Designing a minibinder against a Sphingomonas UrcA family protein

A lone tyrosine is the only aromatic residue in the binding site on this target, a UrcA family protein from Sphingomonas. The site combines a helical surface, which carries that tyrosine, with a strand and its flanking loops. The structures here are models, and every binding outcome is a computed prediction, not a measurement.

Target sequence: MRLNAAMLGMMLLSGCGDAPADEPSIRIEVRTIHPPEAPSPTPTPGLPVDVIAFRLKRDECDQLRGEEPTGPARAAALRYGMERTCTGTDAALRALRQRHAGDPAVIAALAGYDDAIE

Starting design, 68 residues: GLRYLYTDVEPDYREYAFVDDRGYVYWFRVRPGDPLPTIIIPQGQPSLSQREARVLMREFLRWYRENA

The binder begins with its fourth strand paired to the target's strand, its helix beside target I26, and its first strand against the target's helices. Each round mutates the baseline, meaning the best design so far. Mutations always refer to the binder.

Round 1. Against the baseline, Y4H/R22K/Q50R likely loses on binding. In the binder's helix, Q50 rests against target S25 and I26 and hydrogen-bonds to the I26 backbone, while arginine finds no lasting partner. Nearby, binder A53 lets go of target I28. Binder positions 4 and 22 are peripheral, so the loosened helix is a possible cause, though it is not isolated.

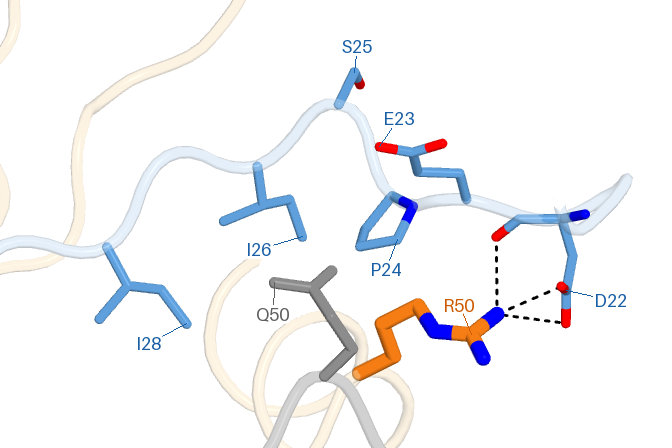
Q50R near target S25, I26 and I28, with the old side chain in gray, the new one in orange and target residues in blue. Here and below, any dashes link polar atoms that lie close in one sampled model; the description keeps to bonds found in a majority of the models.

Round 2. R3N/D8M/I41M: predicted binding holds steady versus the baseline. On the first strand, asparagine gives up the contact with target V49, and methionine trades salt bridges with target K57 and R84 for contact with target E60. Binder M41 loses target V30 but keeps the backbone hydrogen bonds to target E29 and R31. The binder shifts, and new contacts with target L56 and T85 may offset the losses.

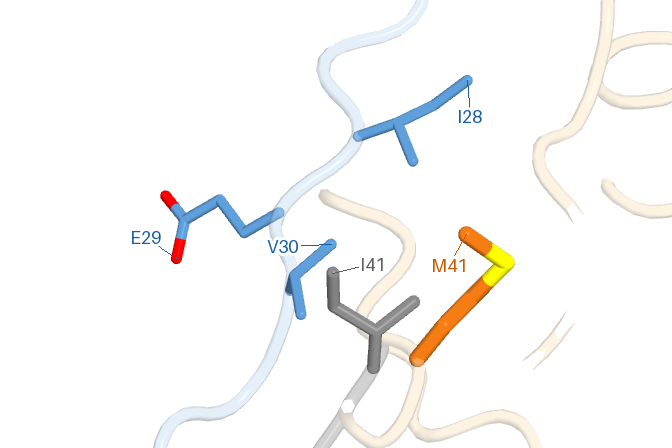
I41M beside target I28, E29 and V30.

Round 3. V9N/V19M/Q50E, compared with the baseline, is predicted to preserve affinity. Binder position 9 stays clear of the target, and M19, on the second strand, meets target I52 as valine does. Glutamate at binder position 50 drops the contacts with target S25 and I26, so these appear dispensable, which weakens the explanation offered for round 1.

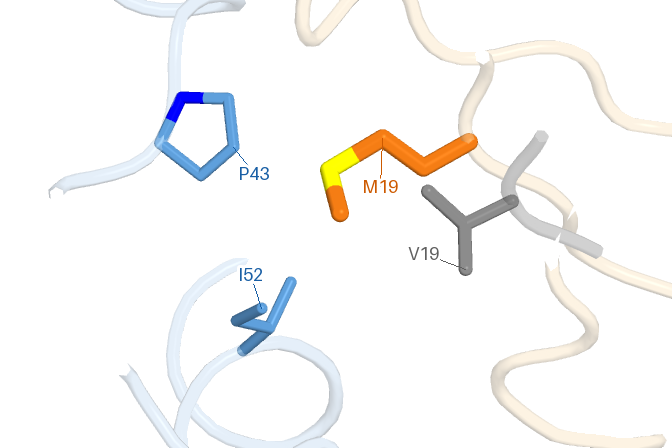
V19M with target P43 and I52.

Round 4. Let's talk about R22H/P42A. It is expected to leave binding about the same. Histidine in the binder's loop only skims target P43 and P45, like the arginine before it. On the fourth strand, alanine makes firmer contact with target I33 than proline does, but binder W27 loses target L56. These small nonpolar changes may cancel.

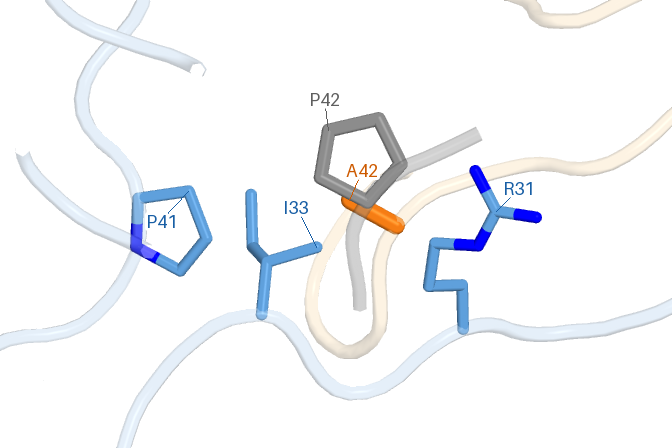
P42A near target R31, I33 and P41.

Round 5. Against the baseline, E10V/T38N/Q50R likely ties on binding. Binder E10 hydrogen-bonds to target Y80 and pairs with the positive charge of target R84; valine offers only nonpolar contact with the tyrosine. Binder N38 stays against target R27 and adds a hydrogen bond to target E29, perhaps compensating. Q50R again disengages, this time with no clear net cost.

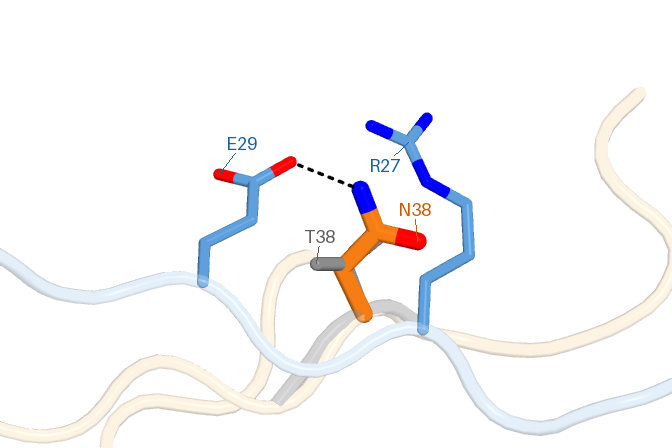
T38N with target R27 and E29, the old binder overlaid on the new pose.

Round 6. D8Y/I41W/R54E: predicted binding deteriorates sharply versus the baseline. The model cannot place this binder reliably, so only the old contacts guide us. Tyrosine removes the charge that pairs with target K57 and R84, tryptophan brings a bulky ring to the paired strand beside target V30, and glutamate puts a negative charge where arginine pairs with target E23. Crowding and repulsion are both plausible.

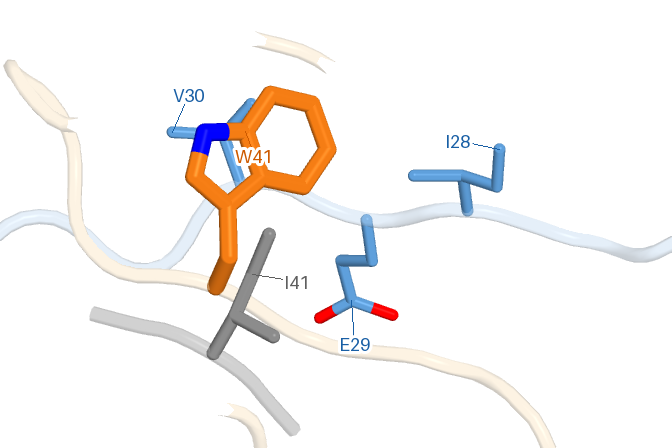
I41W beside target I28, E29 and V30.

Round 7. R3A/R29L/A53H, compared with the baseline, is predicted to reduce affinity greatly. The binder adopts another pose. Its A3 no longer reaches target V49, and L29, on the third strand, cannot form arginine's salt bridge with target E29. Binder A53 fits against target I26 and I28, whereas histidine keeps only I28, suggesting that a larger, polar ring suits this spot poorly.

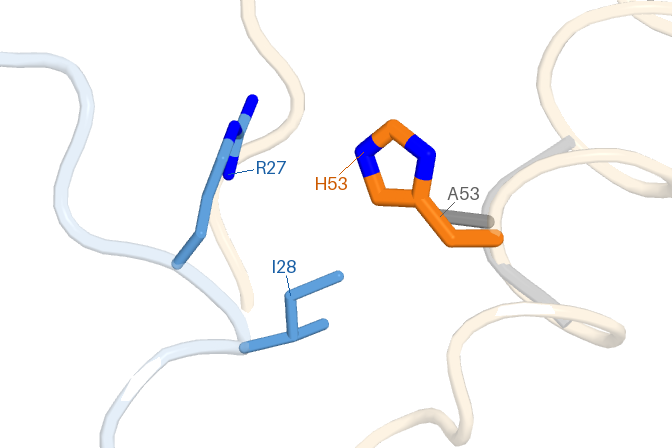
A53H near target R27 and I28, the old binder overlaid on the new pose.

Round 8. Let's talk about L5M/E10L/I39S. It hurts predicted binding badly. Binder M5 keeps target V49, I52 and A53 and adds L56, while binder L10 touches target R84 without glutamate's polar bonds. Binder I39 covers target I26 and makes backbone hydrogen bonds to target R27 and E29. With serine, the pose slips and both the cover and the backbone pairing go, despite a different hydrogen bond to E29. Disturbed strand pairing is the likeliest explanation.

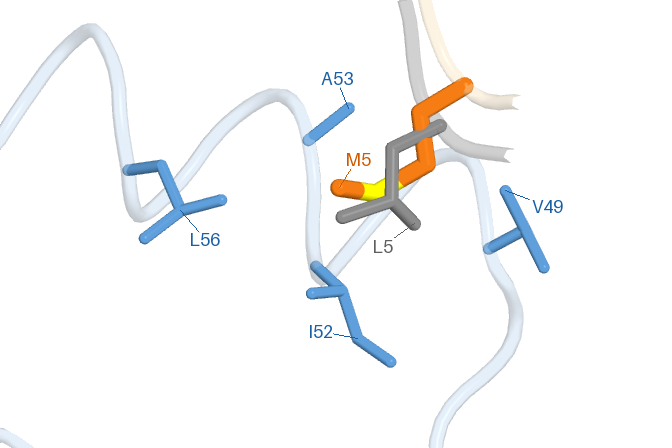
L5M among target V49, I52, A53 and L56.

Round 9. Against the baseline, V19L/L48F/R54G likely loses heavily on binding. Binder L19 moves from target I52 to P43, and F48, in a loop, gains a hold on target I28. Glycine gives up the salt bridge to target E23, scarcely reaches target I26, and generally destabilizes helices. Binder Y6 and W27 also lose target L56, so the damage may be spread across the interface.

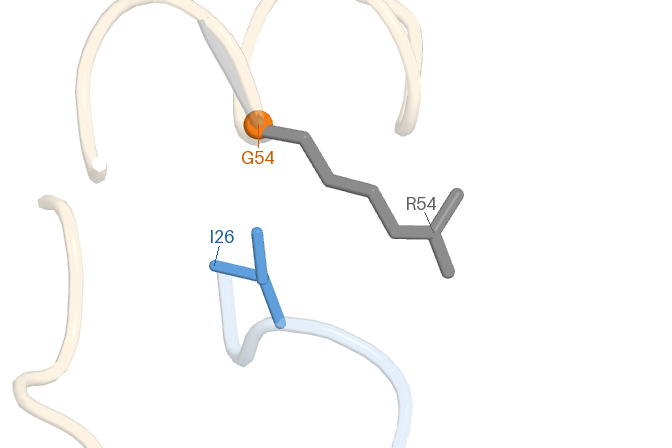
R54G near target I26, the old binder overlaid on the new pose.

Round 10. R3M/I41A: predicted binding falls far below the baseline. No trustworthy complex emerges. Binder R3 normally touches target V49, but round 2 tolerates losing that contact, so suspicion falls on position 41. Alanine is small and a weaker strand former than isoleucine or methionine, and may support the pairing with target E29 and R31 poorly.

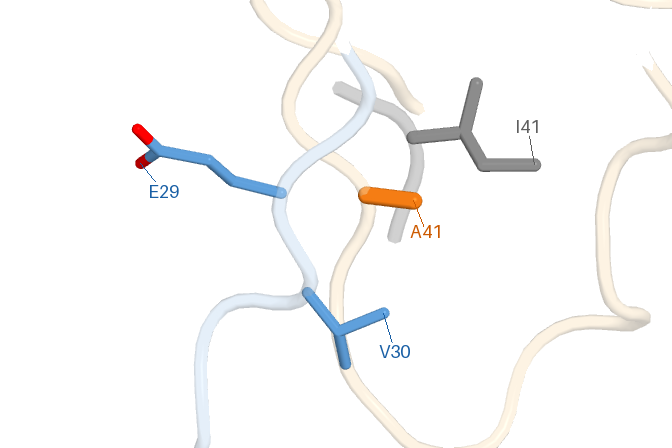
I41A beside target E29 and V30.

Round 11. V19F/P42E, compared with the baseline, is predicted to weaken affinity considerably. Phenylalanine fails to keep valine's contact with target I52, and glutamate merely brushes target V30 and R31, forming no salt bridge. The binder shifts, and its first strand loses target V49 and A53. Either an oversized ring or a charge near the nonpolar target I33 could be responsible.

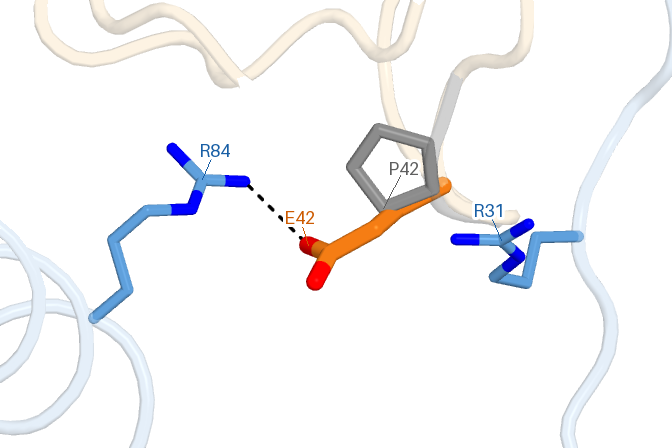
P42E with target R31 and R84, the old binder overlaid on the new pose.

Round 12. Let's talk about Y6W/E10Q/A53M. It is expected to hurt binding substantially. Binder W6 keeps target L56 and K57 but loses target A53, and binder Q10 only grazes target Y80. Binder M53 still meets target I26 and I28, yet the pose shifts and binder L5 leaves target V49 and I52. The two enlarged side chains may prevent a close fit.

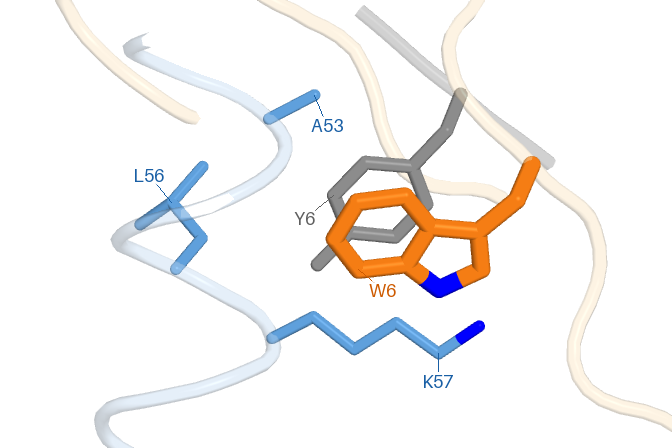
Y6W with target A53, L56 and K57.

Round 13. Against the baseline, E10P/V25Q likely loses by a wide margin. Proline abandons target Y80 and R84, although neighboring binder P11 picks up the tyrosine. On the third strand, Q25 still meets target L56 but sets a polar amide against it. Since round 5 tolerates losing glutamate, proline's backbone constraint or this polar mismatch seems a better explanation than lost charge alone.

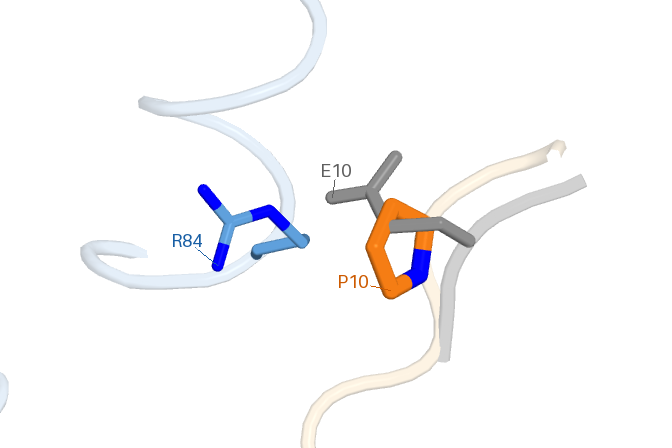
E10P near target R84, the old binder overlaid on the new pose.

Round 14. E10Q/R29K: predicted binding deteriorates versus the baseline. Glutamine keeps the hydrogen bond to target Y80 but, being neutral, cannot form a salt bridge with target R84. Lysine keeps arginine's charge yet fails to engage target E29, and binder D8 parts from target K57. The combined loss of ion pairs plausibly outweighs what these conservative mutations retain.

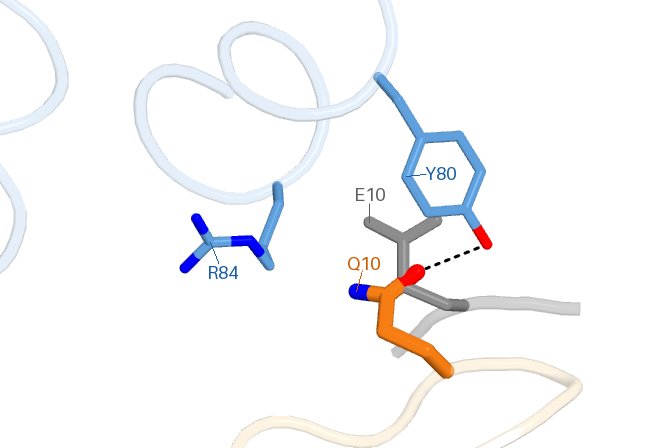
E10Q with target Y80 and R84.

Round 15. R3F/I39R/M57L, compared with the baseline, is predicted to reduce affinity severely. The binder docks differently, with its R39 backbone bonding to target I26 instead of R27 and E29. Binder F3 leaves target V49, and L57 hardly reaches target I26, which methionine contacts from the helix. As in round 8, a polar residue at position 39 accompanies disrupted strand pairing.

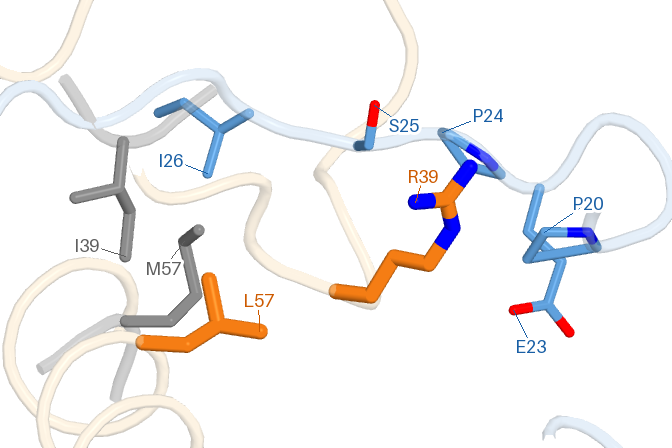
I39R and M57L near target E23, P24, S25 and I26, the old binder overlaid on the new pose.

Round 16. Let's talk about Y24H/D34A/R54Q. It helps predicted binding and becomes the baseline. Binder H24 releases target P43, and A34 gives up a loop salt bridge to target R27. Glutamine stays against target I26 and replaces the salt bridge to target E23 with a hydrogen bond. Binder R3 gains a hydrogen bond to the target P45 backbone, while contacts with target E29, T32 and I33 lapse. With so much lost, the contacts do not readily explain the gain.

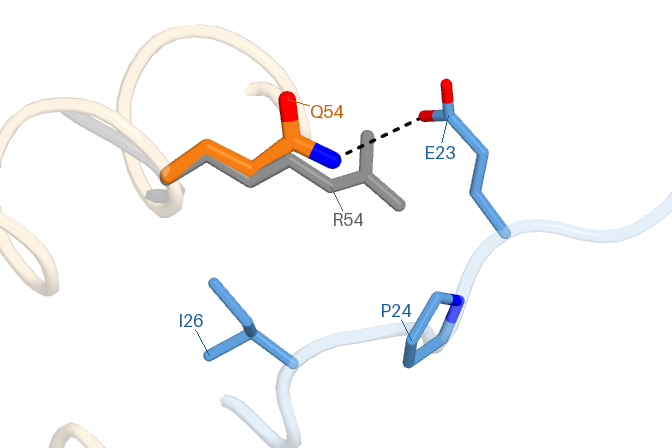
R54Q with target E23, P24 and I26, the old binder overlaid on the new pose.

Round 17. Against the new baseline, G23Q/Q54R likely loses heavily on binding. Arginine restores the salt bridge to target E23, and the contacts with target T32 and I33 return, but binder R3 loses its bond to target P45. Binder Q23, on the third strand, brushes target residues T44 to L47 and I52. It may crowd a place that suits glycine, so the reversal at position 54 cannot take the blame alone.

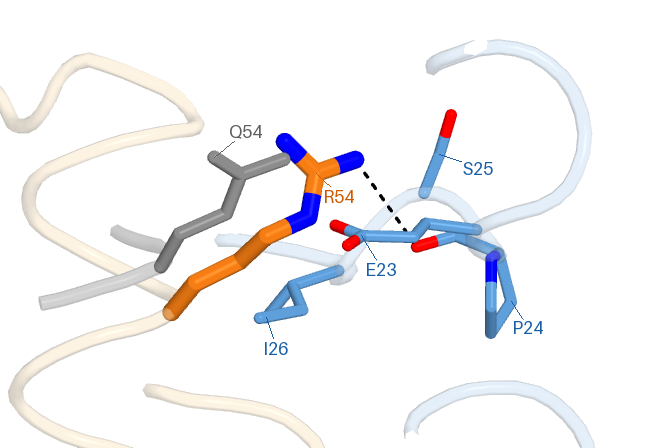
Q54R with target E23, P24, S25 and I26.

Round 18. P42L/A68L: predicted binding improves over the baseline, and both mutations are carried forward. Proline lies against target H34 in the baseline, whereas leucine settles against target I33, a good nonpolar match. Binder W27 regains I33 too, binder R29 pairs again with target E29, and binder Q43 recovers its hydrogen bond to target T32. The terminal L68 makes no lasting contact, so position 42 is the likelier source, though it is not tested alone.

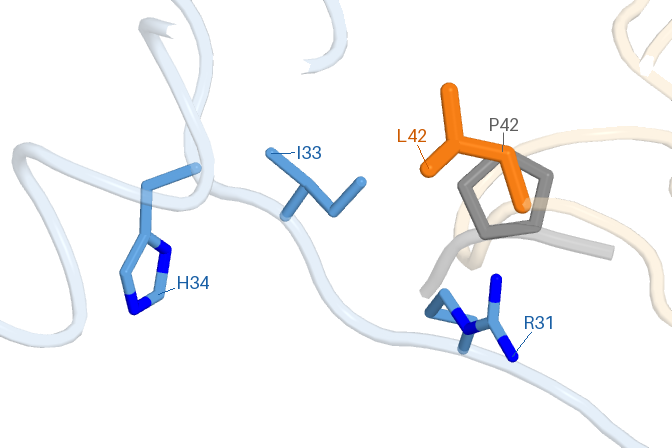
P42L with target R31, I33 and H34.

Round 19. L5I/R22M/L42A, compared with the baseline, is predicted to reduce affinity greatly. Isoleucine keeps target I52 and A53 but loses V49, and binder R3 loses its bond to target P45. Binder M22 stays peripheral, while A42 lets go of target I33. Alanine does reach I33 in round 4, so its fit seems to depend on context, and the altered branching at position 5 may matter as well.

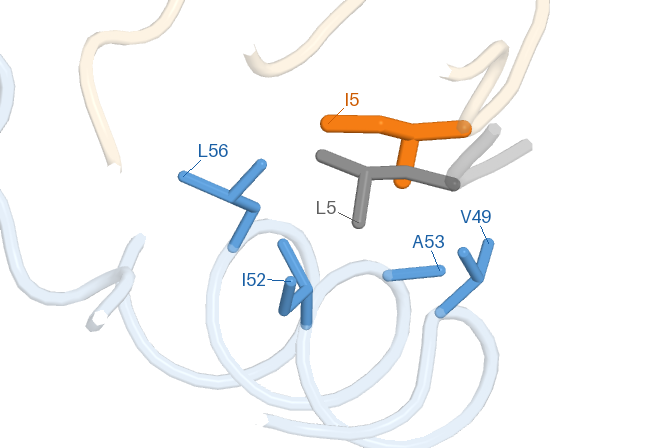
L5I among target V49, I52, A53 and L56.

The best design overall comes from round 18 and carries Y24H/D34A/P42L/R54Q/A68L. Its modelled interface is confident, and its predicted binding is far better than that of the start.

Final design: GLRYLYTDVEPDYREYAFVDDRGHVYWFRVRPGAPLPTIIILQGQPSLSQREAQVLMREFLRWYRENL

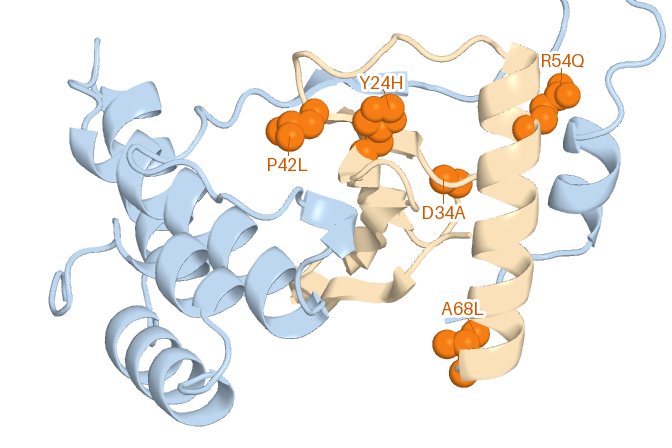
The final complex, with the target in pale blue, the binder in pale orange and the side chains that differ from the start as orange spheres.

What does this target want from a binder? The predictions favor an intact strand pairing, with the backbones of binder positions 39, 41 and 43 bonded to target R27, E29 and R31. They favor isoleucine at 39, a medium-sized nonpolar residue at 41, and leucine at 42 against target I33. In the binder's helix, a small A53, a neutral Q54 and M57 gather around target I26.

On the target's helices, the predictions favor binder L5, Y6, V25 and W27 covering the nonpolar patch of V49, I52, A53 and L56. The best design also keeps binder D8 and E10 opposite target K57, Y80 and R84, and binder R29 opposite target E29. The two acids, like binder Q50, can each be replaced in some combinations without a clear predicted cost.

The predictions argue against polar residues at binder positions 25 and 39, very small or very bulky ones at 41, and enlargement at 6, 23 or 53. They also disfavor proline at 10, phenylalanine at 19, glutamate at 42, and glutamate or glycine at 54. Every round changes more than one residue, so these preferences remain inferences from combinations.